Q: The target is a PqqD family protein from Pseudomonadota.

Target sequence: MDTQPRSSLDFSVIVVPSPEVLAQELDGEAVLLNLDSECYFGLDDVGTRVWQHLLEHRRLERVCEEMRKEYEVDESSLRADILRLVEELIEAGIVTIEADSANDAGDS

Starting binder: SRFRVVAQRLIREDGLVTGDFEVKPYDPEEEVTEEEVRKAVEKTLLALVLMAERQGYLVEYSDFEIDEDDISRGTMWMRIVKQ

Here is the predicted structure of the unmutated complex.
């Protein structure tokens, strides 16, 4: 029963790169390009690490856990920064989110 | 770095790819300097050039221009030719 899109992002979601996104990394900083929307998004070094963990783990909870292993940072601040970045990536069409169930009911 | 490049409206017409950019600090209380903007945009544009080359295009030229009234914003472009 898919009646409406999720309006709030939480750490149980799975984040999936859009299939038309290209990435190019220079000196530890990534540029992401969505070929369909023709939008691009540049990341700094920390944002690039978040992106790399998103590609590997997909779940935001796991992304946060991995970032905390690499950086000494307050967890609540890190979680807020990750959510803000992911919201911007969704707005740019770079990623989409899926419900945390294994497979959704509609695939078209 | 304490900022990110956000670009809008990457338009491709007759081999000319153009887009507007904005360099935003992660900390909204900070201001970017022109030097920081130039470095961020140069890196972003180089990445886009490399992407085009990986897709089989020749990039004949690329450049960018920072707005006179807002150093955090501007326009970038590159001319591509399919080989």
């Amino acid at each position: 029963m898919d009646t409406q899109p999720r309006s709030s992002l939480d750490f149980s979601v799975i984040v999936v790169p859009s299939p038309e996104v290209l990435a190019q990394e220079l000196d530890g900083e990534a540029v992401l390009l969505n070929l369909d929307s023709e939008c691009y998004f540049g990341l700094d070094d920390v944002g690039t690490r978040v992106w790399q963990h998103l590609l590997e783990h997909r779940r935001l909870e796991r992304v946060c856990e991995e970032m905390r292993k690499e950086y000494e940072v307050d967890e609540s601040s890190l979680r807020a920064d990750i959510l803000r970045l992911v919201e911007e990536l969704i707005e740019a069409g770079i990623v989409t989110i899926e419900a945390d169930s294994a497979n959704d009911a509609g695939d078209s | 770095s304490r900022f990110r490049v956000v670009a809008q409206r990457l338009i491709r017409e007759d081999g000319l790819v153009t887009g507007d950019f904005e360099v935003k600090p992660y900390d909204p209380e900070e201001e970017v300097t022109e030097e920081e903007v130039r470095k961020a945009v140069e890196k972003t544009l180089l990445a886009l050039v490399l992407m085009a080359e990986r897709q089989g295009y020749l990039v004949e030229y690329s450049d960018f221009e920072i707005d006179e009234d807002d150093i955090s914003r501007g326009t970038m472009w590159m001319r591509i030719v399919k080989q």

A: All structures and binding effects here are computed predictions, not laboratory measurements.

Q: After mutating the binder from S to H at position 1, T to F at 44 and M to E at 51, does it bind more or less avidly?

A: Less avidly, the prediction suggests, and no reliable pose emerges. In the binder's first helix, T44 rests on target V31 and Y40, and M51 on a largely greasy patch including L22, V31 and L33. A bulky ring or a buried charge may fit poorly there; the loop residue S1 only grazes the target. The starting design remains the template, the best so far.

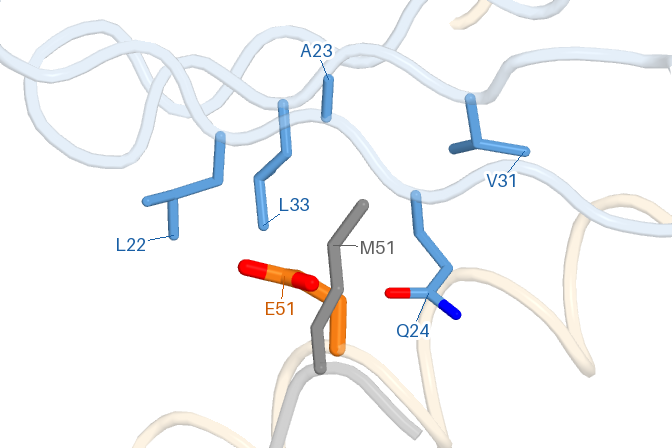
M to E at position 51 beside target L22, V31 and L33, with the old side chain gray, the new orange and target residues blue. Each close-up shows one of several predicted models, with close polar atoms joined by dashes; the discussion ignores those that don't recur across predictions.

Q: Suppose the next round brings F to K at position 3, V to A at 5 and L to Y at 48. Would this be a poorer binder?

A: Yes, a poorer one is predicted, again without a dependable pose. The binder's first strand has F3 brushing target D44 and V5 pairing backbones with target G42. Its helical L48 lies against target V31 and Y40, where tyrosine may be too large or polar.

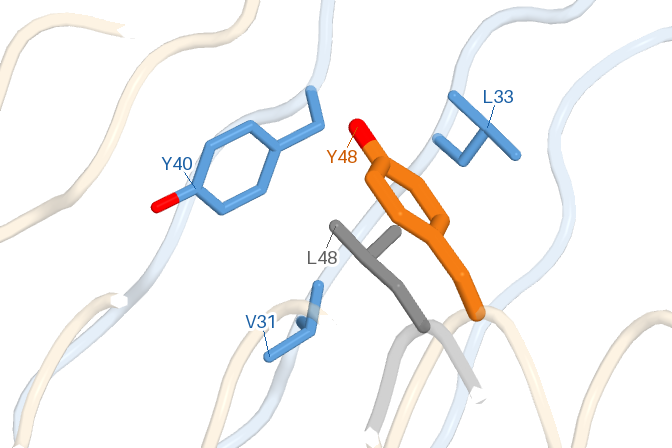
L to Y at position 48, with target V31, L33 and Y40.

Q: Is Y to W at position 26, with M to I at 51, an upgrade or a downgrade?

A: A predicted upgrade, and the new template. In a binder loop, W26 keeps the hydrogen bond to target D44, and its broader ring shifts from packing against D44 to target G47, D81 and L85, a plausible benefit. Binder I51 retains target L22, Q24 and L33 but loses A23 and V31, while binder F3 gains a backbone bond to D44.

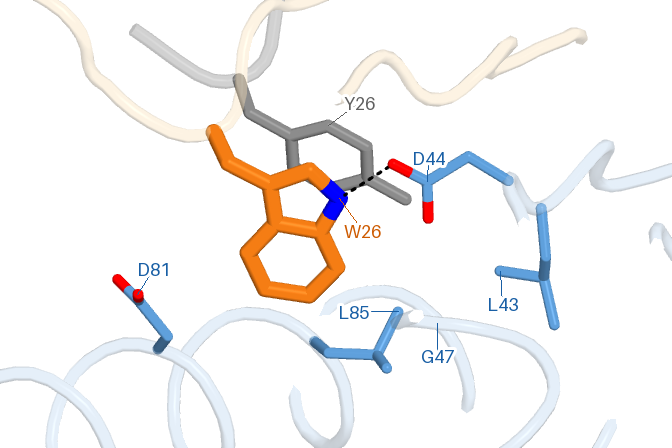
Y to W at position 26, with target D44, G47, D81 and L85.

Q: True or false: R to A at position 4, with K to Y at 43, would outperform the template.

A: False, it is expected to underperform. On the binder's first strand, A4 still touches target F41 but loses L43 and the salt bridge to E88. In its helix, Y43 trades a salt bridge with target E29 for a hydrogen bond to D27. Losing positive charges opposite acidic residues probably hurts.

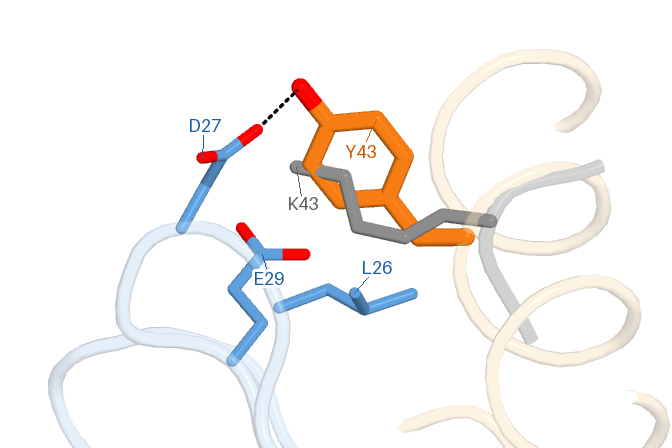
K to Y at position 43, with target L26, D27 and E29.

Q: Statement: R to Q at position 2 and Q to K at 8 would impair recognition. True?

A: Not true; predicted recognition stays steady, and the template stands. The binder's loop residue 2 keeps target V46 and adds D44, while its strand residue 8 only skims target C39 either way.

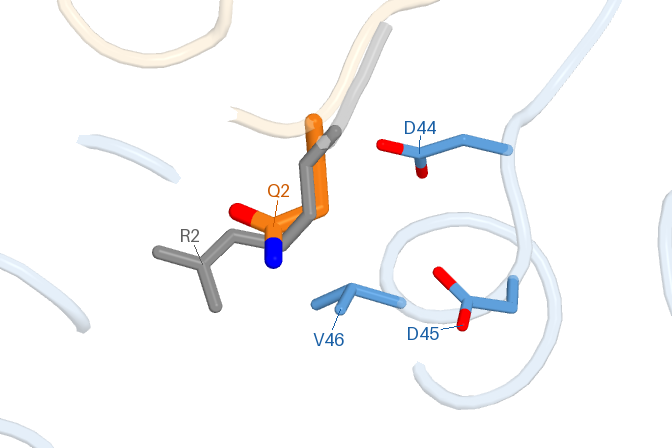
R to Q at position 2, with target D44, D45 and V46.

Q: Consider K to R at position 24, K to E at 43 and R to H at 54. Do they raise, lower or preserve binding?

A: They lower predicted binding and leave the pose uncertain. In the template, K24 on the second strand pairs with target E88, K43 with target E29, and helical R54 hydrogen-bonds to target A23 and Q24. Glutamate at 43 would face a like charge, and histidine may lack arginine's reach.

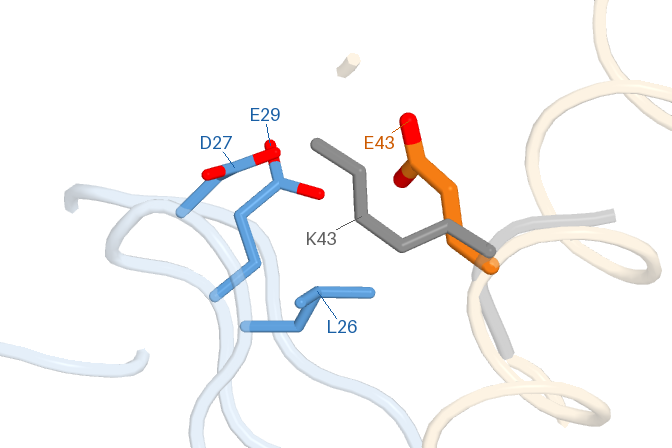
K to E at position 43, with target L26, D27 and E29.

Q: After V to W at position 5 and T to N at 44, is binding more or less avid?

A: More avid, by prediction, so both mutations enter the template. The contacts do not explain it: binder W5 loses the backbone bond to target G42, and binder N44 keeps target V31 but lets go of Y40.

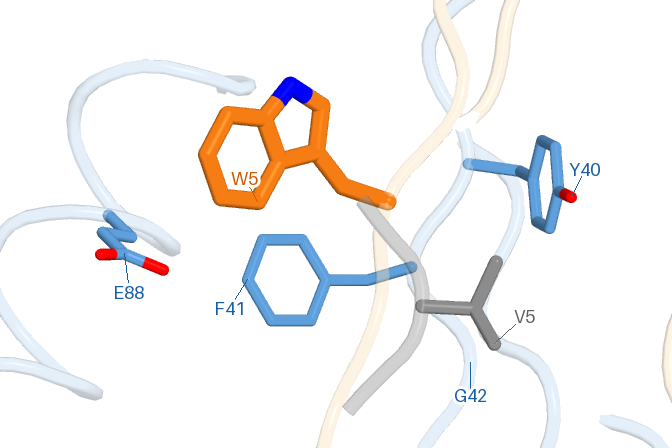
V to W at position 5, with the old binder laid onto the new pose, near target Y40, F41 and G42.

Q: Suppose we have F to Y at position 21 and A to S at 47. A poorer binder?

A: No, it is modelled as about equally good, and the template stays. Binder residue 21, on the second strand, goes from grazing target Y40 to no lasting contact. In the helix, binder S47 is small enough to sit on target Q24 and V31 as alanine does.

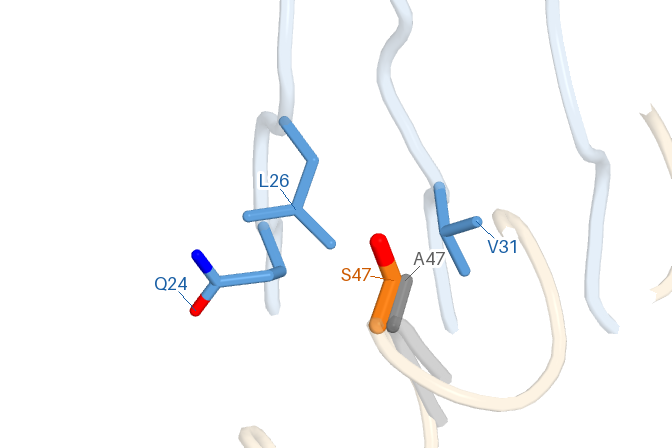
A to S at position 47, with target Q24, L26 and V31.

Q: Is R to Q at position 9, with I to T at 51, an upgrade or a downgrade?

A: A large predicted downgrade. The binder's strand residue 9 makes only glancing contact either way, though it loses its charge near target E38. Binder T51 keeps target L22 and L33 but loses Q24; a smaller, polar side chain probably covers those leucines less well.

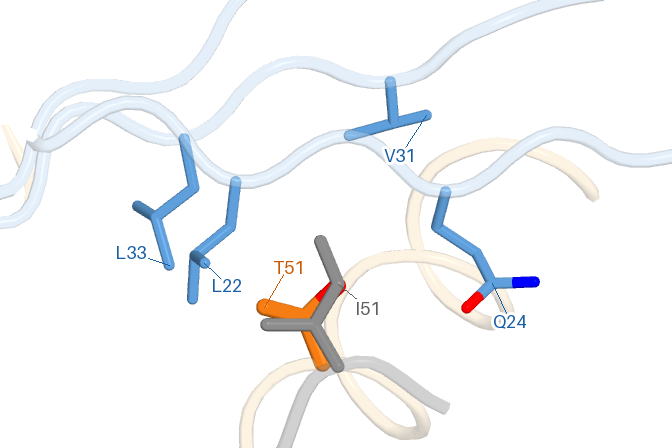
I to T at position 51, with target L22, Q24, V31 and L33.

Q: True or false: S to R at position 1, with R to V at 4, would beat the template.

A: False, it is predicted to fall short. Binder R1 gains packing on target V46, and binder residue 4 hardly meets the target before or after, so the contacts offer no clear reason.

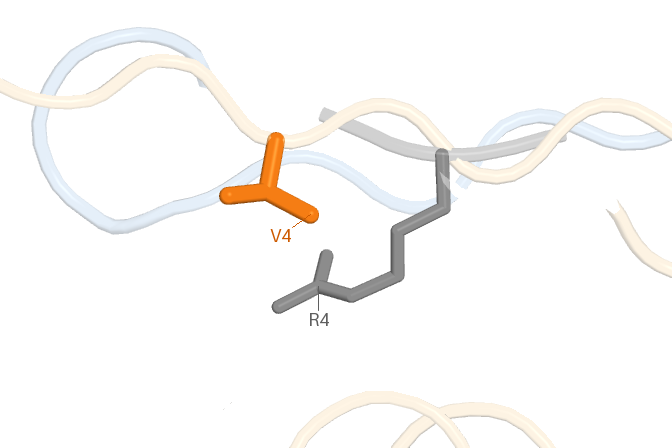
R to V at position 4, with the old binder laid onto the new pose and no target residue close enough to draw.

Q: Statement: W to T at position 5, Q to Y at 8 and R to I at 9 would impair recognition. True?

A: Not true; predicted recognition improves greatly, making this the template. Binder T5 restores the backbone bond to target G42 and lies against Y40. Binder Y8 settles on target C39, while binder I9 pairs backbones with target E38 and packs against E38 and Y40. Threonine and isoleucine favor strands, which may steady the pairing, though no mutation is isolated. Binder N44 also gains a hydrogen bond to target Y40.

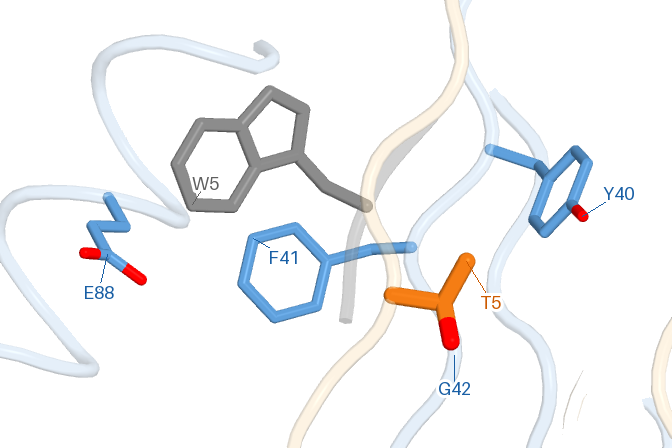
W to T at position 5, with target Y40, F41 and G42.

Q: Consider V to N at position 6 and A to S at 47. Is binding raised, lowered or preserved?

A: Preserved, by prediction, so neither is carried forward. On the binder's first strand, N6 meets target F41 as valine does, and binder S47 again keeps target Q24 and V31. Both sites seem to tolerate modest polarity.

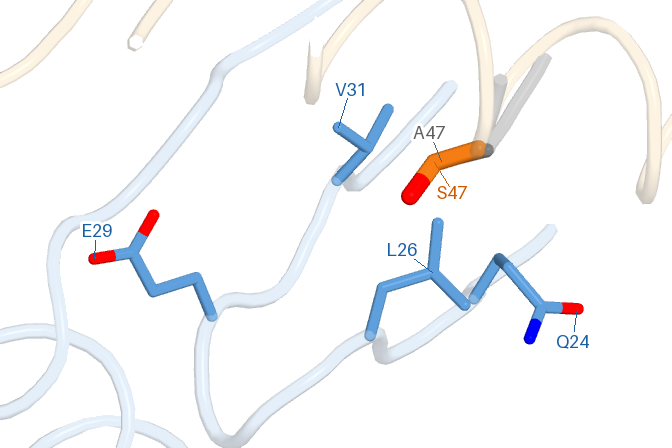
A to S at position 47, with target Q24, E29 and V31.

Q: After I to R at position 9 and L to E at 46, is binding more or less avid?

A: Far less avid, as modelled. Binder R9 gives up the backbone bond to target E38 and the packing on E38 and Y40. In the helix, binder E46 largely loses target L26, an unlikely partner for a charge. The bridge from binder K24 to target E88 also disappears.

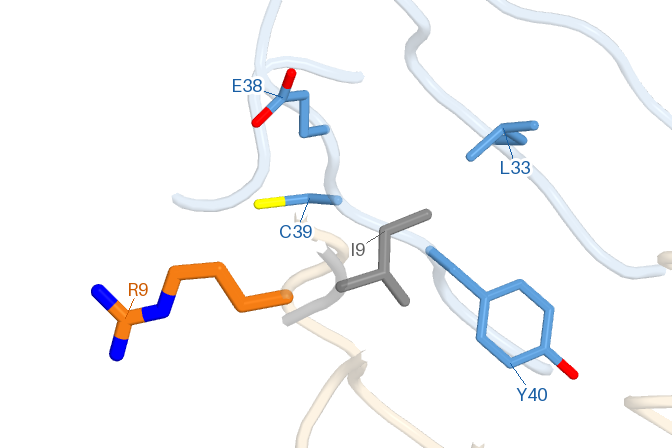
I to R at position 9, with target E38, C39 and Y40.

Q: Suppose the mutations are F to L at position 3 and K to P at 43. Is the binder poorer?

A: Yes, much poorer in the prediction. Binder L3 still hydrogen-bonds to target D44 but no longer packs against it. Binder P43 loses the salt bridge to target E29, and proline may distort the helix: neighboring N44 loses its bond to target Y40.

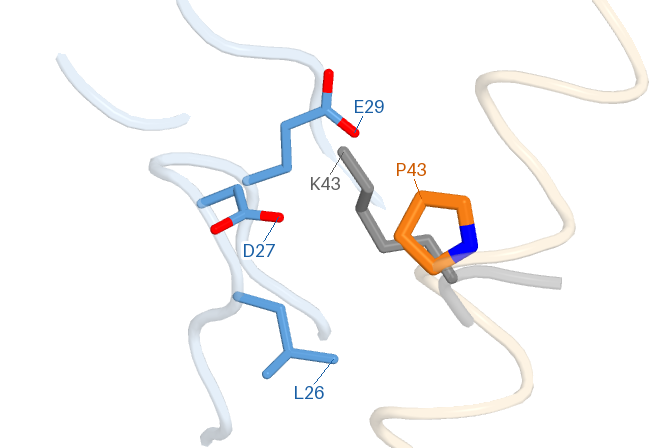
K to P at position 43, with target L26, D27 and E29.

Q: Do F to S at position 3, T to V at 5 and W to E at 26 make an upgrade or a downgrade?

A: A steep predicted downgrade. Binder V5 keeps threonine's contacts, but binder S3 loses target D44. Binder E26 forfeits the tryptophan's hold, now on target R84 and L85, and puts a negative charge near D44, where repulsion is likely.

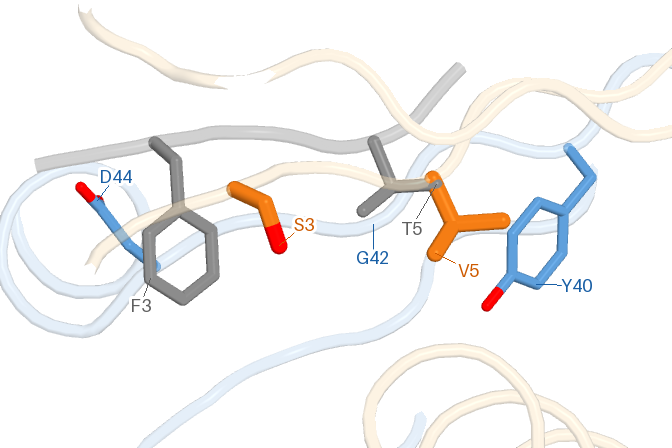
T to V at position 5 and F to S at 3, with target Y40, G42 and D44.

Q: True or false: S to T at position 1, A to L at 7 and Y to F at 8 would outperform the template.

A: False, it is expected to do far worse. Binder T1 loses only a faint touch, L7 keeps its backbone bond and packing with target Y40, and F8 stays on target C39. Farther off, binder W26 loses its bond to target R84, and binder I51 loses target A23. Leucine might crowd the strand pairing, but the local contacts show no cause.

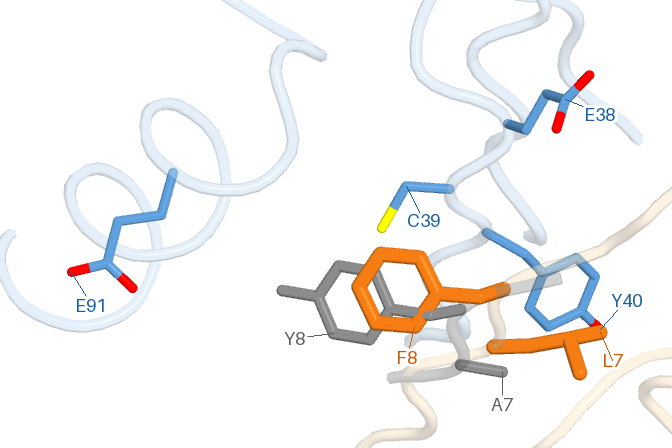
A to L at position 7 and Y to F at 8, with target C39 and Y40.

Q: Statement: R to K at position 4, K to E at 24 and W to F at 26 would impair recognition. True?

A: True, predicted recognition suffers. Binder K4 keeps the salt bridge to target E88 but loses F41 and nears the positive R84. Binder E24 replaces attraction to E88 with a like charge, and the smaller binder F26 stops packing on target R84 and L85. Each could contribute.

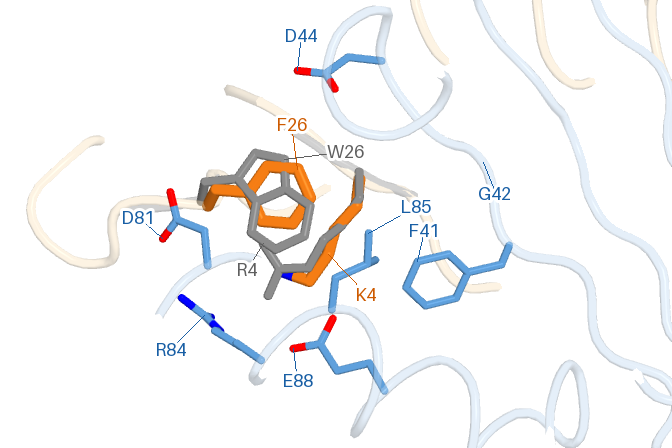
R to K at position 4 and W to F at 26, with target F41, R84, L85 and E88.

Q: Which design comes out best?

A: The template from round 11, carrying T5, Y8, I9, W26, N44 and I51. It is predicted to bind far better than the start, with a confidently modelled interface.

Its sequence: SRFRTVAYILIREDGLVTGDFEVKPWDPEEEVTEEEVRKAVEKNLLALVLIAERQGYLVEYSDFEIDEDDISRGTMWMRIVKQ

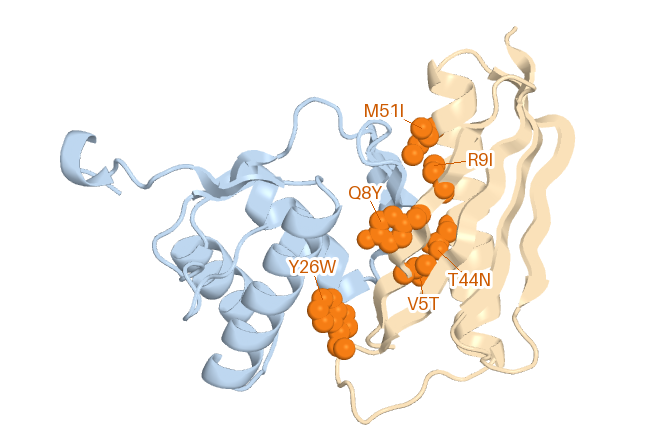
The whole final complex, with the target pale blue, the binder pale orange and side chains that differ from the start as orange spheres.

Q: What does this target want from a binder?

A: The predictions favor a strand whose T5, A7 and I9 pair with the backbone of target G42, Y40 and E38, with aromatic F3 and Y8 against target D44 and C39. Alongside it, they favor a helix with nonpolar L46, L48, L50 and I51 covering target L22, L26, V31 and L33, a small residue at 47, and hydrogen bonds from N44 to target Y40 and from R54 to target Q24. They also favor positive charges at binder positions 4 and 24 for target E88 and at 43 for target E29, and tryptophan at 26 against target R84 and L85.

Since mutations come in groups, single effects remain inferences. The predictions lean against acidic residues at binder positions 24, 26, 43, 46 and 51, polar replacements for I51, proline in the helix, and possibly extra bulk at 7 or 48.